The target was a CHC2 zinc finger domain-containing protein from Comamonadaceae.

Target sequence: MKHISRKPAASSRTPSGYTGFSKRPSAKSSWVEIDPSVVFEDLLPDLAHGNNGFAWACCVFHDDNNPSLCVNVESGWYKCMSSNCGATGSNIVGFVSRLLGYEYAETRDYLEQHYG

Starting nanobody (VHH), numbered sequentially along the chain: EVQLVESGGGLVQPGGSLRLSCAASGRTDSILAIGWFRQAPGKGRELVASILSFKDRIYYPDSVEGRFTISRDNAKRMVYLQMNSLRAEDTAVYYCAAREYGSPSGLFPYWGQGTQVTVSS

Predicted structure:
């Protein structure tokens, strides 16, 4: 399983609406390199890729057979385009927190356990 | 609407093991995640394990990592919590809780009645 054992060296990524992201963590803290594309591919059924990092899936935040959830696999941004849902956020931590119902600390622990 | 029923609680000696079961019924196809929570006397509820309904994505906090194992059997609509190497601090009422698609962040709207686990000699 080629990708299971791989913990790639963190690549610099530009977070949405924020710059100056530290490239490598401080010596005293763990650093978690979370590629939003890996998380979205793992948690969203039938992700259909489009342009500029945008992709569509059936929304996981409401019961819908249409691909109404738009995500950006580079930034972690997401928005459900259904008027009775409207789930939205700007990063992958918020996405997983909304999906699983975890508080921030638990969400971060989850991400480190599964994608870190 | 989802109904949850826990079973398997009891009295056990330190170092012992116990297996809790959570039976789900009703609209189980709407369940996004099931979690096990515990509440010791005078404390708030704490998440001790969770699992997604459509994928084996599992979470444990550090306090139980390596000792507790969550699993599910979708055909039987069951979720299990295997608890090994039990300690006195694991004494609590254990609850199964479920979260549906569309639930607000941080909420598990469905809860079982709880099952008591007591670890004492």
């Amino acid at each position: 399983m080629k990708h299971i054992s791989r913990k790639p060296a963190a690549s610099s990524r530009t977070p949405s609406g924020y710059t100056g992201f530290s490239k490598r963590p401080s010596a005293k803290s763990s650093w978690v390199e979370i590629d939003p594309s890996v998380v979205f591919e793992d948690l969203l059924p039938d992700l259909a890729h489009g342009n500029n990092g945008f992709a569509w899936a059936c929304c996981v935040f409401h019961d819908d057979n249409n691909p109404s959830l738009c995500v950006n696999v580079e930034s972690g941004w997401y928005k459900c385009m259904s008027s009775n849902c409207g789930a939205t956020g700007s990063n992958i931590v918020g996405f997983v927190s909304r999906l699983l119902g975890y508080e921030y600390a638990e969400t971060r622990d989850y991400l480190e356990q599964h994608y870190g | 609407e989802v109904q949850l029923v826990e079973s398997g609680g009891g009295l056990v000696q330190p170092g012992g093991s116990l297996r809790l079961s959570c039976a789900a019924s009703g609209r189980t196809d709407s369940i996004l995640a099931i979690g096990w929570f515990r509440q010791a006397p005078g404390k708030g509820r704490e998440l001790v394990a969770s699992i997604l309904s459509f994928k084996d994505r599992i979470y444990y906090p550090d306090s139980v990592e390596g000792r507790f194992t969550i699993s599910r059997d979708n055909a039987k609509r069951m979720v299990y919590l295997q608890m090994n190497s039990l300690r006195a601090e694991d004494t609590a009422v254990y609850y199964c809780a479920a979260r549906e698609y569309g639930s607000p962040s941080g909420l598990f709207p469905y809860w079982g009645q709880g099952t008591q686990v007591t670890v004492s000699s």

All structures and binding outcomes here were computed predictions, and nothing was measured in an assay.

## Mutant 1: L52Y+S105V

The starting nanobody had no reliably modelled position on the target, so neither Leu52 in CDR2 nor Ser105 in CDR3 had assignable contacts. Predicted affinity for L52Y+S105V fell below that of the start. This mutant could not be placed either, leaving no contacts to explain why the larger side chains fared worse. The starting sequence remained the current lead.

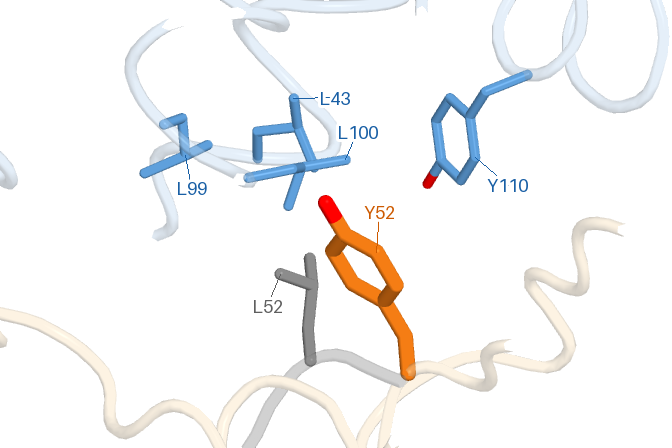
L52Y with target Leu43, Leu99, Leu100 and Tyr110, showing the old side chain in gray, the new one in orange and target residues in blue. Only one of the repeated predictions is pictured each time, with dashes for its possible hydrogen bonds; some don't hold up in repeat predictions, and the text doesn't count them.

## Mutant 2: L107G

This mutation removed the side chain of CDR3 Leu107, which had no known partner. After L107G, the computed affinity was about the same. Gly107 grazed target Gly101, and the outcome suggested that the leucine had contributed little. The mutation was not kept.

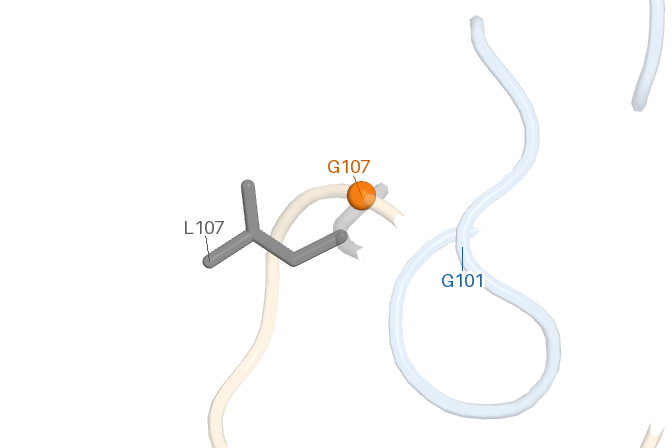
L107G near target Gly101, with the old binder superimposed on the new pose.

## Mutant 3: A33V+L107K

Ala33 in CDR1 became valine and Leu107 in CDR3 became lysine, again with no earlier contacts to go on. The A33V+L107K variant was predicted to engage the target more strongly than the current lead did.

Val33 rested against target Leu100, while Lys107 lightly contacted target Glu103. A larger hydrophobic side chain beside a leucine and a positive charge near a glutamate were both plausible gains, though their effects could not be separated. Both mutations were carried forward.

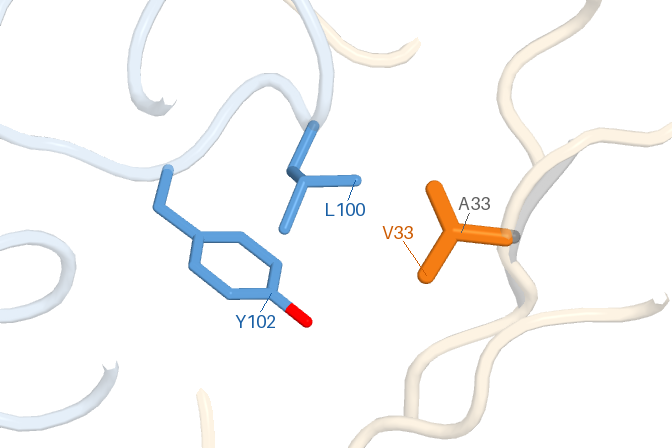
A33V with target Leu100 and Tyr102, with the old binder superimposed on the new pose.

## Mutant 4: Y59R+G102P

In the current lead, CDR2 Tyr59 lay against target Glu106, Asp109, Tyr110 and Gln113 and hydrogen-bonded to Asp109. CDR3 Gly102 shared a backbone hydrogen bond with target Val60. Carrying Y59R+G102P, the binder was expected to bind far less readily.

It no longer had a dependable pose. Arginine removed the aromatic ring from the target helix, and proline removed a backbone NH while restricting the loop, so either could have been responsible.

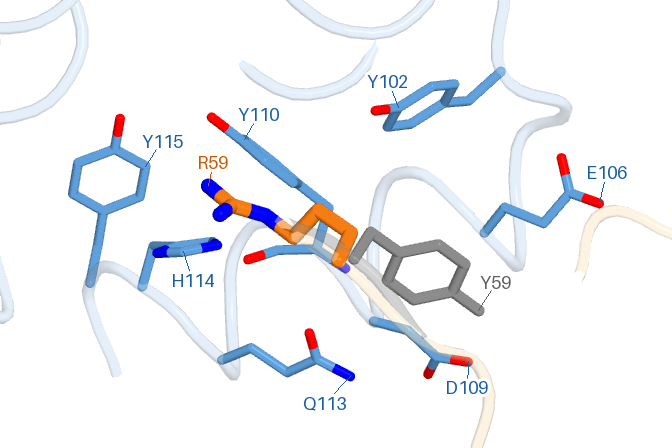
Y59R overlaid on the earlier pose, with target residues including Glu106, Asp109, Tyr110 and Gln113.

## Mutant 5: D29W+G102S+F108I

CDR1 Asp29 had no consistent partner. In CDR3, Gly102 bonded to the backbone of target Val60, and Phe108 leaned on target Gly101. The affinity prediction for D29W+G102S+F108I was a decline from the current lead. The binder's placement became uncertain. Losing the glycine's flexibility or the phenylalanine's flat surface may have mattered, but no single mutation could be blamed.

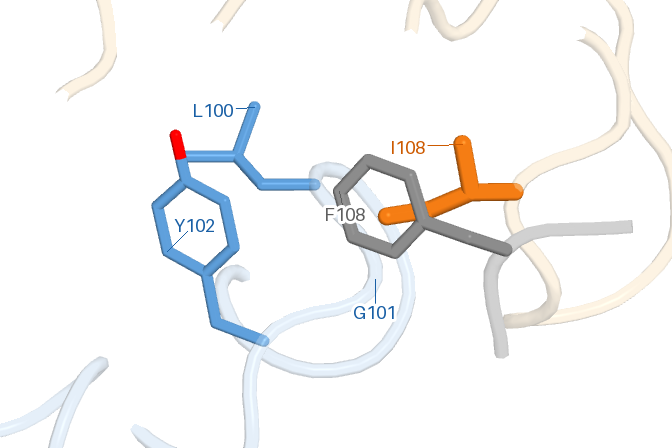
F108I with target Leu100, Gly101 and Tyr102.

## Mutant 6: I58N+S103M

CDR2 Ile58 hydrogen-bonded through its backbone to target His114, and CDR3 Ser103 just reached target Phe61. The sequence containing I58N+S103M was modelled as binding with about the same tightness.

Asn58 kept the bond, as seemed reasonable for a main-chain interaction. Met103 only skimmed target Val60 and Phe61, apparently burying too little surface to help. Neither mutation was retained.

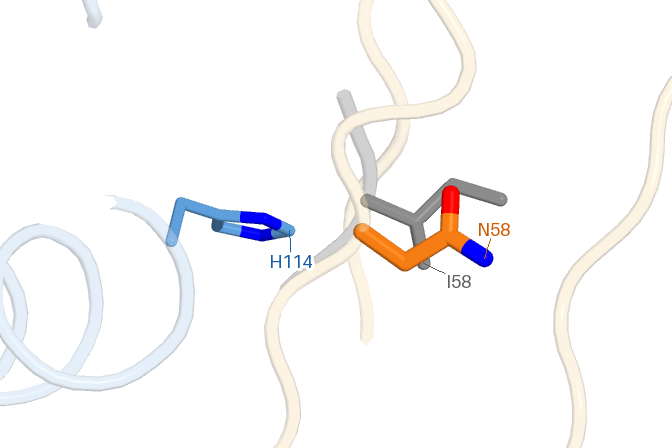
I58N beside target His114.

## Mutant 7: G102F

Gly102 offered target Val60 a backbone hydrogen bond but had no side chain to add. Predicted affinity for G102F improved.

Phe102 spread across the target loop of Val60, Phe61, His62 and Asp63. The backbone bond was no longer seen, so the surface covered by the ring probably more than made up for it. Because this was a single mutation, the credit was clear, and it joined the current lead.

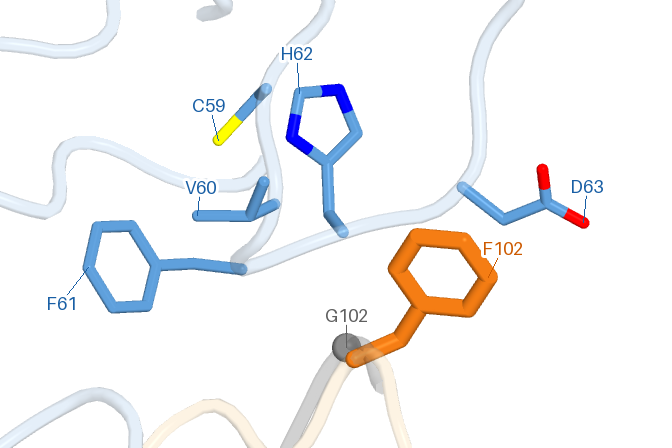
G102F with the target loop from Cys59 to Asp63.

## Mutant 8: K55L

CDR2 Lys55 formed a salt bridge with target Asp42 and hydrogen-bonded to its backbone. After K55L, the computed affinity was lower.

Leu55 made only glancing contact with target Ala9, Asp42 and Leu43. Elsewhere, a salt bridge that binder Lys107 had formed with target Glu103 disappeared. The likely problem was that leucine could supply neither the charge nor the side-chain hydrogen bond that suited this acidic spot.

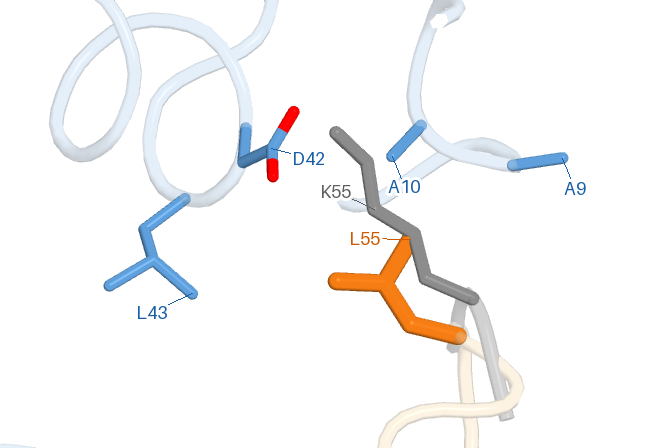
K55L with target Ala9, Ala10, Asp42 and Leu43, with the old binder superimposed on the new pose.

## Mutant 9: Y59W+P104R

Binder Tyr59 sat on the target helix from Glu106 to Gln113, while CDR3 Pro104 brushed target Phe61. The Y59W+P104R variant was predicted to engage the target far less strongly than the current lead did.

Trp59 kept most of the tyrosine's contacts, including the bond to target Asp109, but lost Gln113. Arg104 bonded to the backbone of target Asn84. In the binder framework, Leu47 lost target Glu106, and Asp62 came close to the similarly charged target Asp109. The bulkier ring may have disturbed the fit, although losing proline's rigidity could also have hurt.

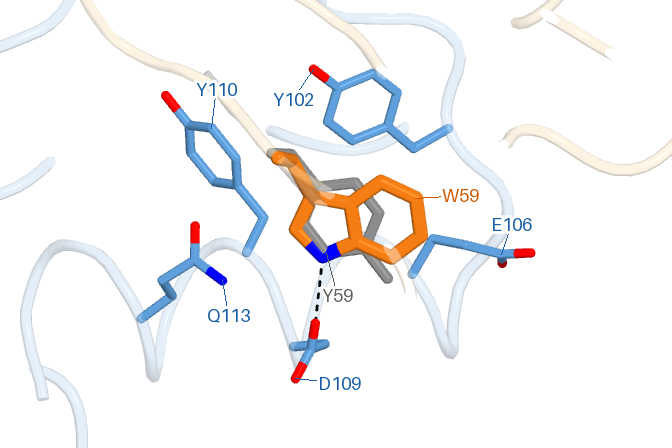
Y59W with target Tyr102, Glu106, Asp109, Tyr110 and Gln113.

## Mutant 10: F102L+K107L+F108Y

In CDR3, Phe102 covered target Val60 through Asp63, Lys107 paired with target Glu103, and Phe108 contacted target Gly101 and Tyr102. With F102L+K107L+F108Y, the binder was expected to bind much less readily. No trustworthy pose emerged. The mutations removed a ring, removed a charge and added a hydroxyl at a packing site, and their individual costs remained unknown.

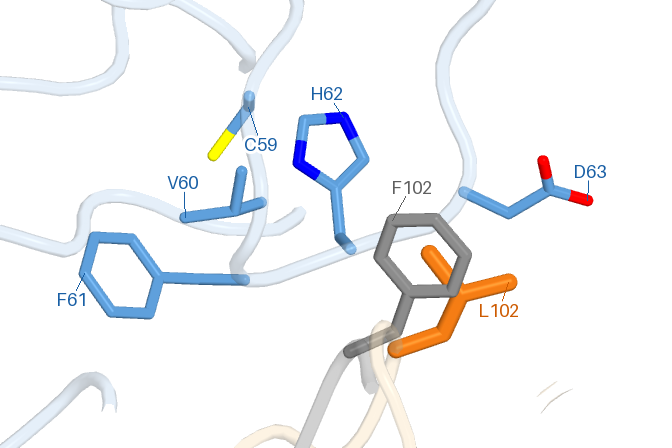
F102L with target Cys59, Val60, Phe61, His62 and Asp63.

## Mutant 11: Y59T+R99K+K107S

CDR3 Arg99 hydrogen-bonded to the backbones of target Arg98 and Leu99 and lay along Leu100 and Gly101. Binder Tyr59 held the helix around target Asp109, and binder Lys107 paired with target Glu103. The affinity prediction for Y59T+R99K+K107S was a steep decline.

The complex could not be modelled reliably. Threonine was probably too short to replace tyrosine along the helix, though the accompanying mutations prevented a firm assignment.

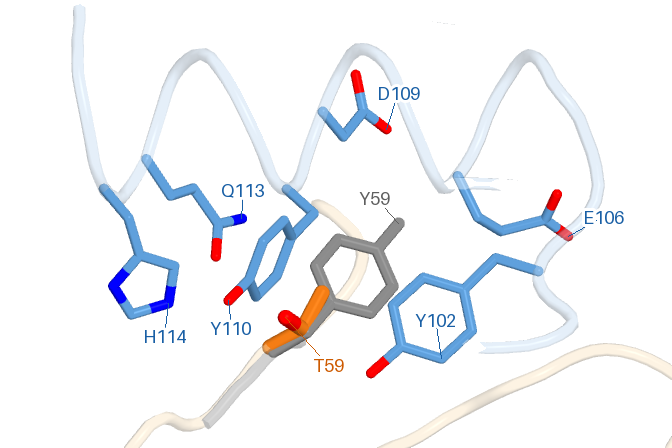
Y59T overlaid on the earlier pose, with target residues including Glu106, Asp109, Tyr110 and Gln113.

## Mutant 12: Y59R+P104Y

This pair replaced Tyr59, with its helix contacts and bond to target Asp109, and Pro104, at the edge of target Phe61. The sequence containing Y59R+P104Y was modelled as binding far more loosely. Its position on the target was unresolved. Arginine at 59 had now fared badly alongside different mutations, which pointed toward the missing tyrosine without proving the case.

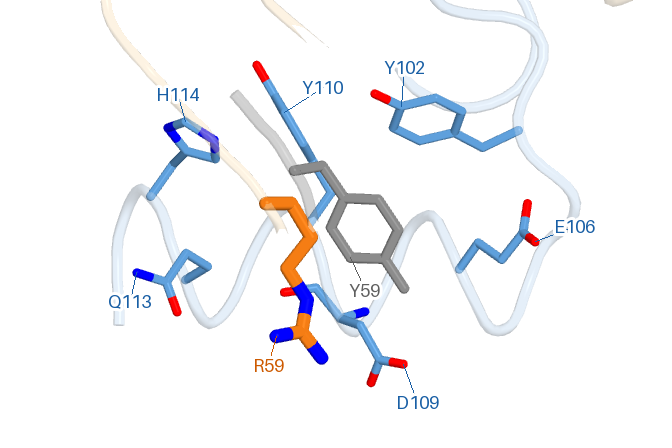
Y59R with target Tyr102, Glu106, Asp109, Tyr110, Gln113 and His114.

## Mutant 13: S103D+G106I+K107G

In CDR3, Ser103 and Gly106 made marginal contact with target Phe61 and Gly101, respectively, and Lys107 had its salt bridge to target Glu103. Predicted affinity for S103D+G106I+K107G improved.

The contacts did not explain this. Asp103 and Ile106 had no stable partners, Gly107 only grazed target Gly101, and the salt bridge was gone. The pose shifted, and binder Arg57 came away from target Tyr110. Moving the glycine along the loop may have allowed a more favorable CDR3 shape. All three mutations entered the current lead.

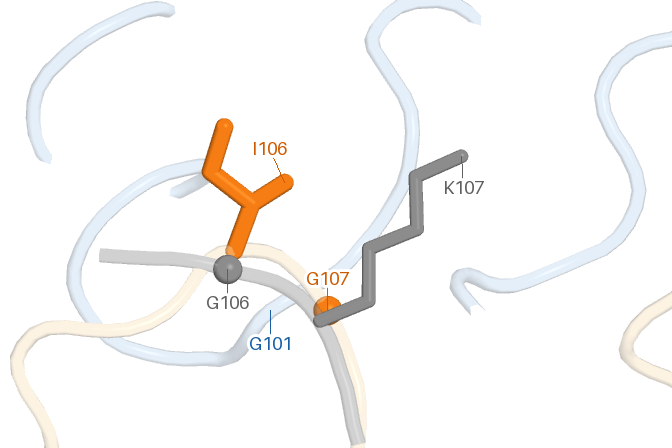
K107G and G106I near target Gly101, with the old binder superimposed on the new pose.

## Mutant 14: F102P

Binder Phe102 still covered the target loop from Val60 to Asp63. After F102P, the computed affinity was much lower.

Pro102 touched the same residues in a shifted pose, and binder Tyr101 even gained contact with target Val60. Having the same neighbors evidently did not guarantee the same fit. Proline's small ring probably covered less surface, and its constrained backbone may have distorted CDR3.

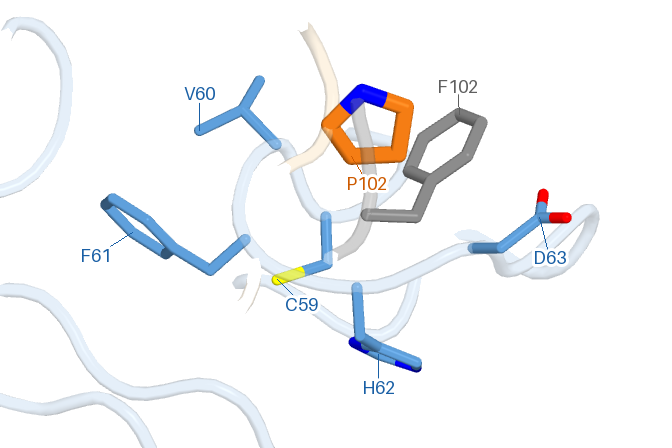
F102P with the target loop from Cys59 to Asp63.

## Mutant 15: Y59L+R99L

Besides their packing, binder Tyr59 hydrogen-bonded to target Asp109, and binder Arg99 to the backbones of target Arg98 and Leu99. The Y59L+R99L variant was predicted to engage the target far more weakly than the current lead did. No convincing placement remained. Leucine side chains could make none of those bonds, suggesting that hydrophobic bulk alone was inadequate at one or both positions.

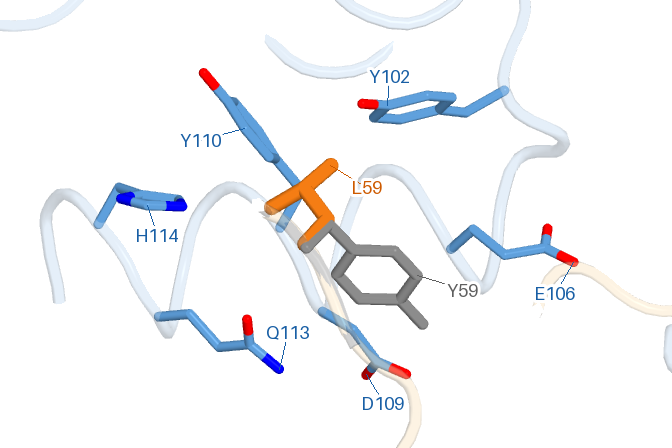
Y59L overlaid on the earlier pose, with target residues including Glu106, Asp109, Tyr110 and Gln113.

## Mutant 16: R99K+F102G+P109A

Within CDR3, Arg99 ran along target Arg98 through Gly101, Phe102 covered target Val60 through Asp63, and Pro109 had no regular partner. Carrying R99K+F102G+P109A, the binder was expected to bind far less readily.

Lys99 contacted target Leu99 through Gly101 without the arginine's hydrogen bonds, Gly102 made a backbone bond to target Phe61, and Ala109 stayed free. The pose shifted, adding contacts such as a backbone bond between binder Gly107 and target Gly101, while binder Lys55 lost its packing against target Asp42. Removing the Phe102 ring was the likeliest cost, given its earlier benefit over glycine.

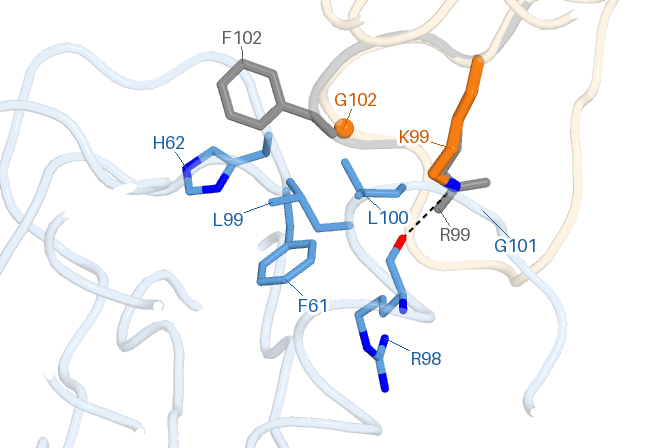
R99K and F102G with target Phe61, His62 and Arg98 through Gly101, with the old binder superimposed on the new pose.

## Mutant 17: R99K

Here only Arg99 changed, the binder residue that bonded to the backbones of target Arg98 and Leu99 and lay against Leu100 and Gly101. The affinity prediction for R99K was an improvement over the current lead.

Lys99 kept the bond to target Arg98 and rested along Leu99 through Gly101. As the pose adjusted, binder Phe54 met target Asp42, and binder Pro104 settled against target Phe61. Binder Phe102 left Phe61 but gained a backbone bond to target Val60, while binder Lys55 retained only its salt bridge to target Asp42.

The slightly shorter cation may have let the surrounding loops seat better. R99K was kept, which showed why a mutation should not be judged solely by the combinations it first appeared in.

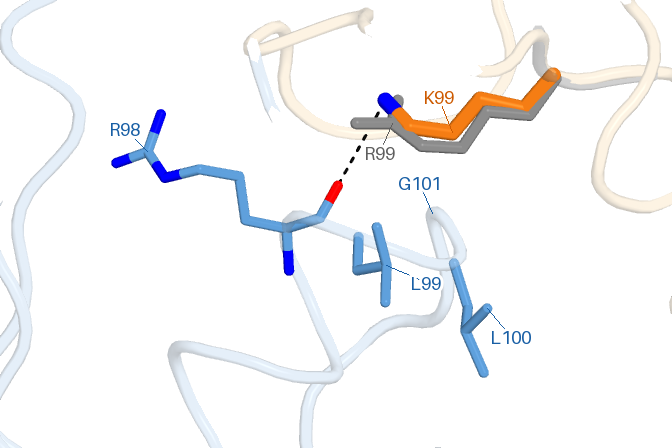
R99K with target Arg98 through Gly101, with the old binder superimposed on the new pose.

## Mutant 18: K55L+P104T

Binder Lys55 paired with target Asp42, while binder Pro104 contacted target Phe61 and bonded through its backbone to target Arg98. The sequence containing K55L+P104T was modelled as binding more loosely.

Leu55 scarcely reached target Asp42 and Leu43, and binder Phe54 lost both as the pose moved. Thr104 kept the packing but not the hydrogen bond. The result agreed with K55L alone, so the lost charge probably contributed.

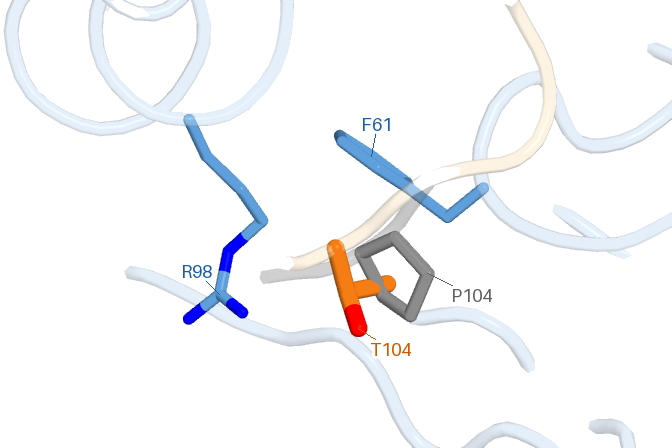
P104T with target Phe61 and Arg98.

## Mutant 19: L52V+F108M

CDR2 Leu52 rested on target Leu100, and CDR3 Phe108 on target Gly101 and Tyr102. Predicted affinity for L52V+F108M improved.

Val52 and Met108 kept those partners in a shifted pose. Binder Val33 gained target Tyr102, and binder Asp103 formed a backbone bond with target Phe61, while binder Lys99 lost its packing along target Leu99 through Gly101. A smaller branched residue and a flexible methionine may have eased the fit, although neither was tested alone. Both were kept.

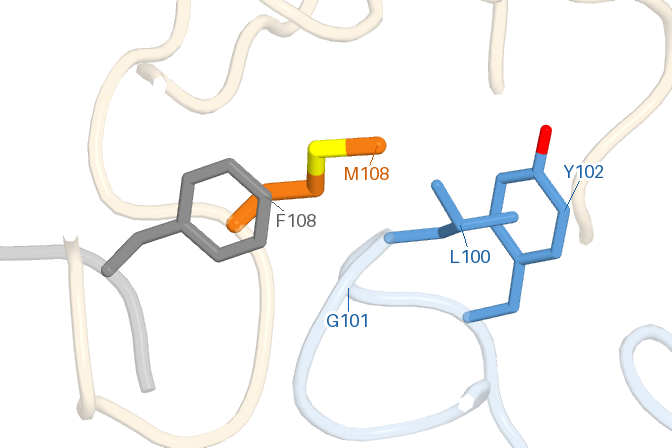
F108M with target Leu100, Gly101 and Tyr102.

## The resulting design and what the predictions favored

Mutant 19 was the best design overall, with far better predicted binding than the start and a confidently modelled interface. It carried A33V+L52V+R99K+G102F+S103D+G106I+L107G+F108M.

Final sequence: EVQLVESGGGLVQPGGSLRLSCAASGRTDSILVIGWFRQAPGKGRELVASIVSFKDRIYYPDSVEGRFTISRDNAKRMVYLQMNSLRAEDTAVYYCAAKEYFDPSIGMPYWGQGTQVTVSS

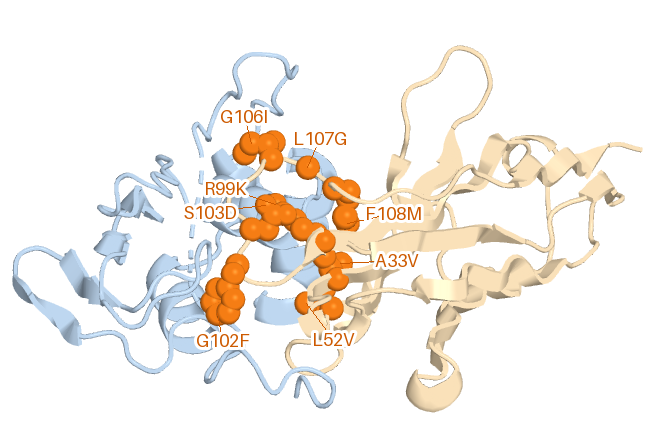
The final complex, with the target in pale blue, the binder in pale orange and side chains differing from the start as orange spheres.

The predictions favored moderately sized hydrophobic side chains around target Leu100, Gly101 and Tyr102, supplied by binder Val33, Val52 and Met108. They favored aromatic rings at two other sites: binder Phe102 on the target loop from Val60 to Asp63, and binder Tyr59 on the helix bearing target Asp109, Tyr110 and Gln113. Positive charge suited target Asp42, which paired with binder Lys55 and Arg57. At binder position 99, lysine was preferred to arginine and still reached the backbone of target Arg98.

Binder positions 58 and 103 contacted the target through their backbones and accepted different side chains, and the salt bridge from position 107 was dispensable. The clearest changes to avoid were proline at 102 and leucine at 55, each of which lowered predicted affinity alone. Replacing Tyr59 also looked risky. It was never mutated in isolation, but every mutant without it was predicted to bind far worse, even when tryptophan took its place.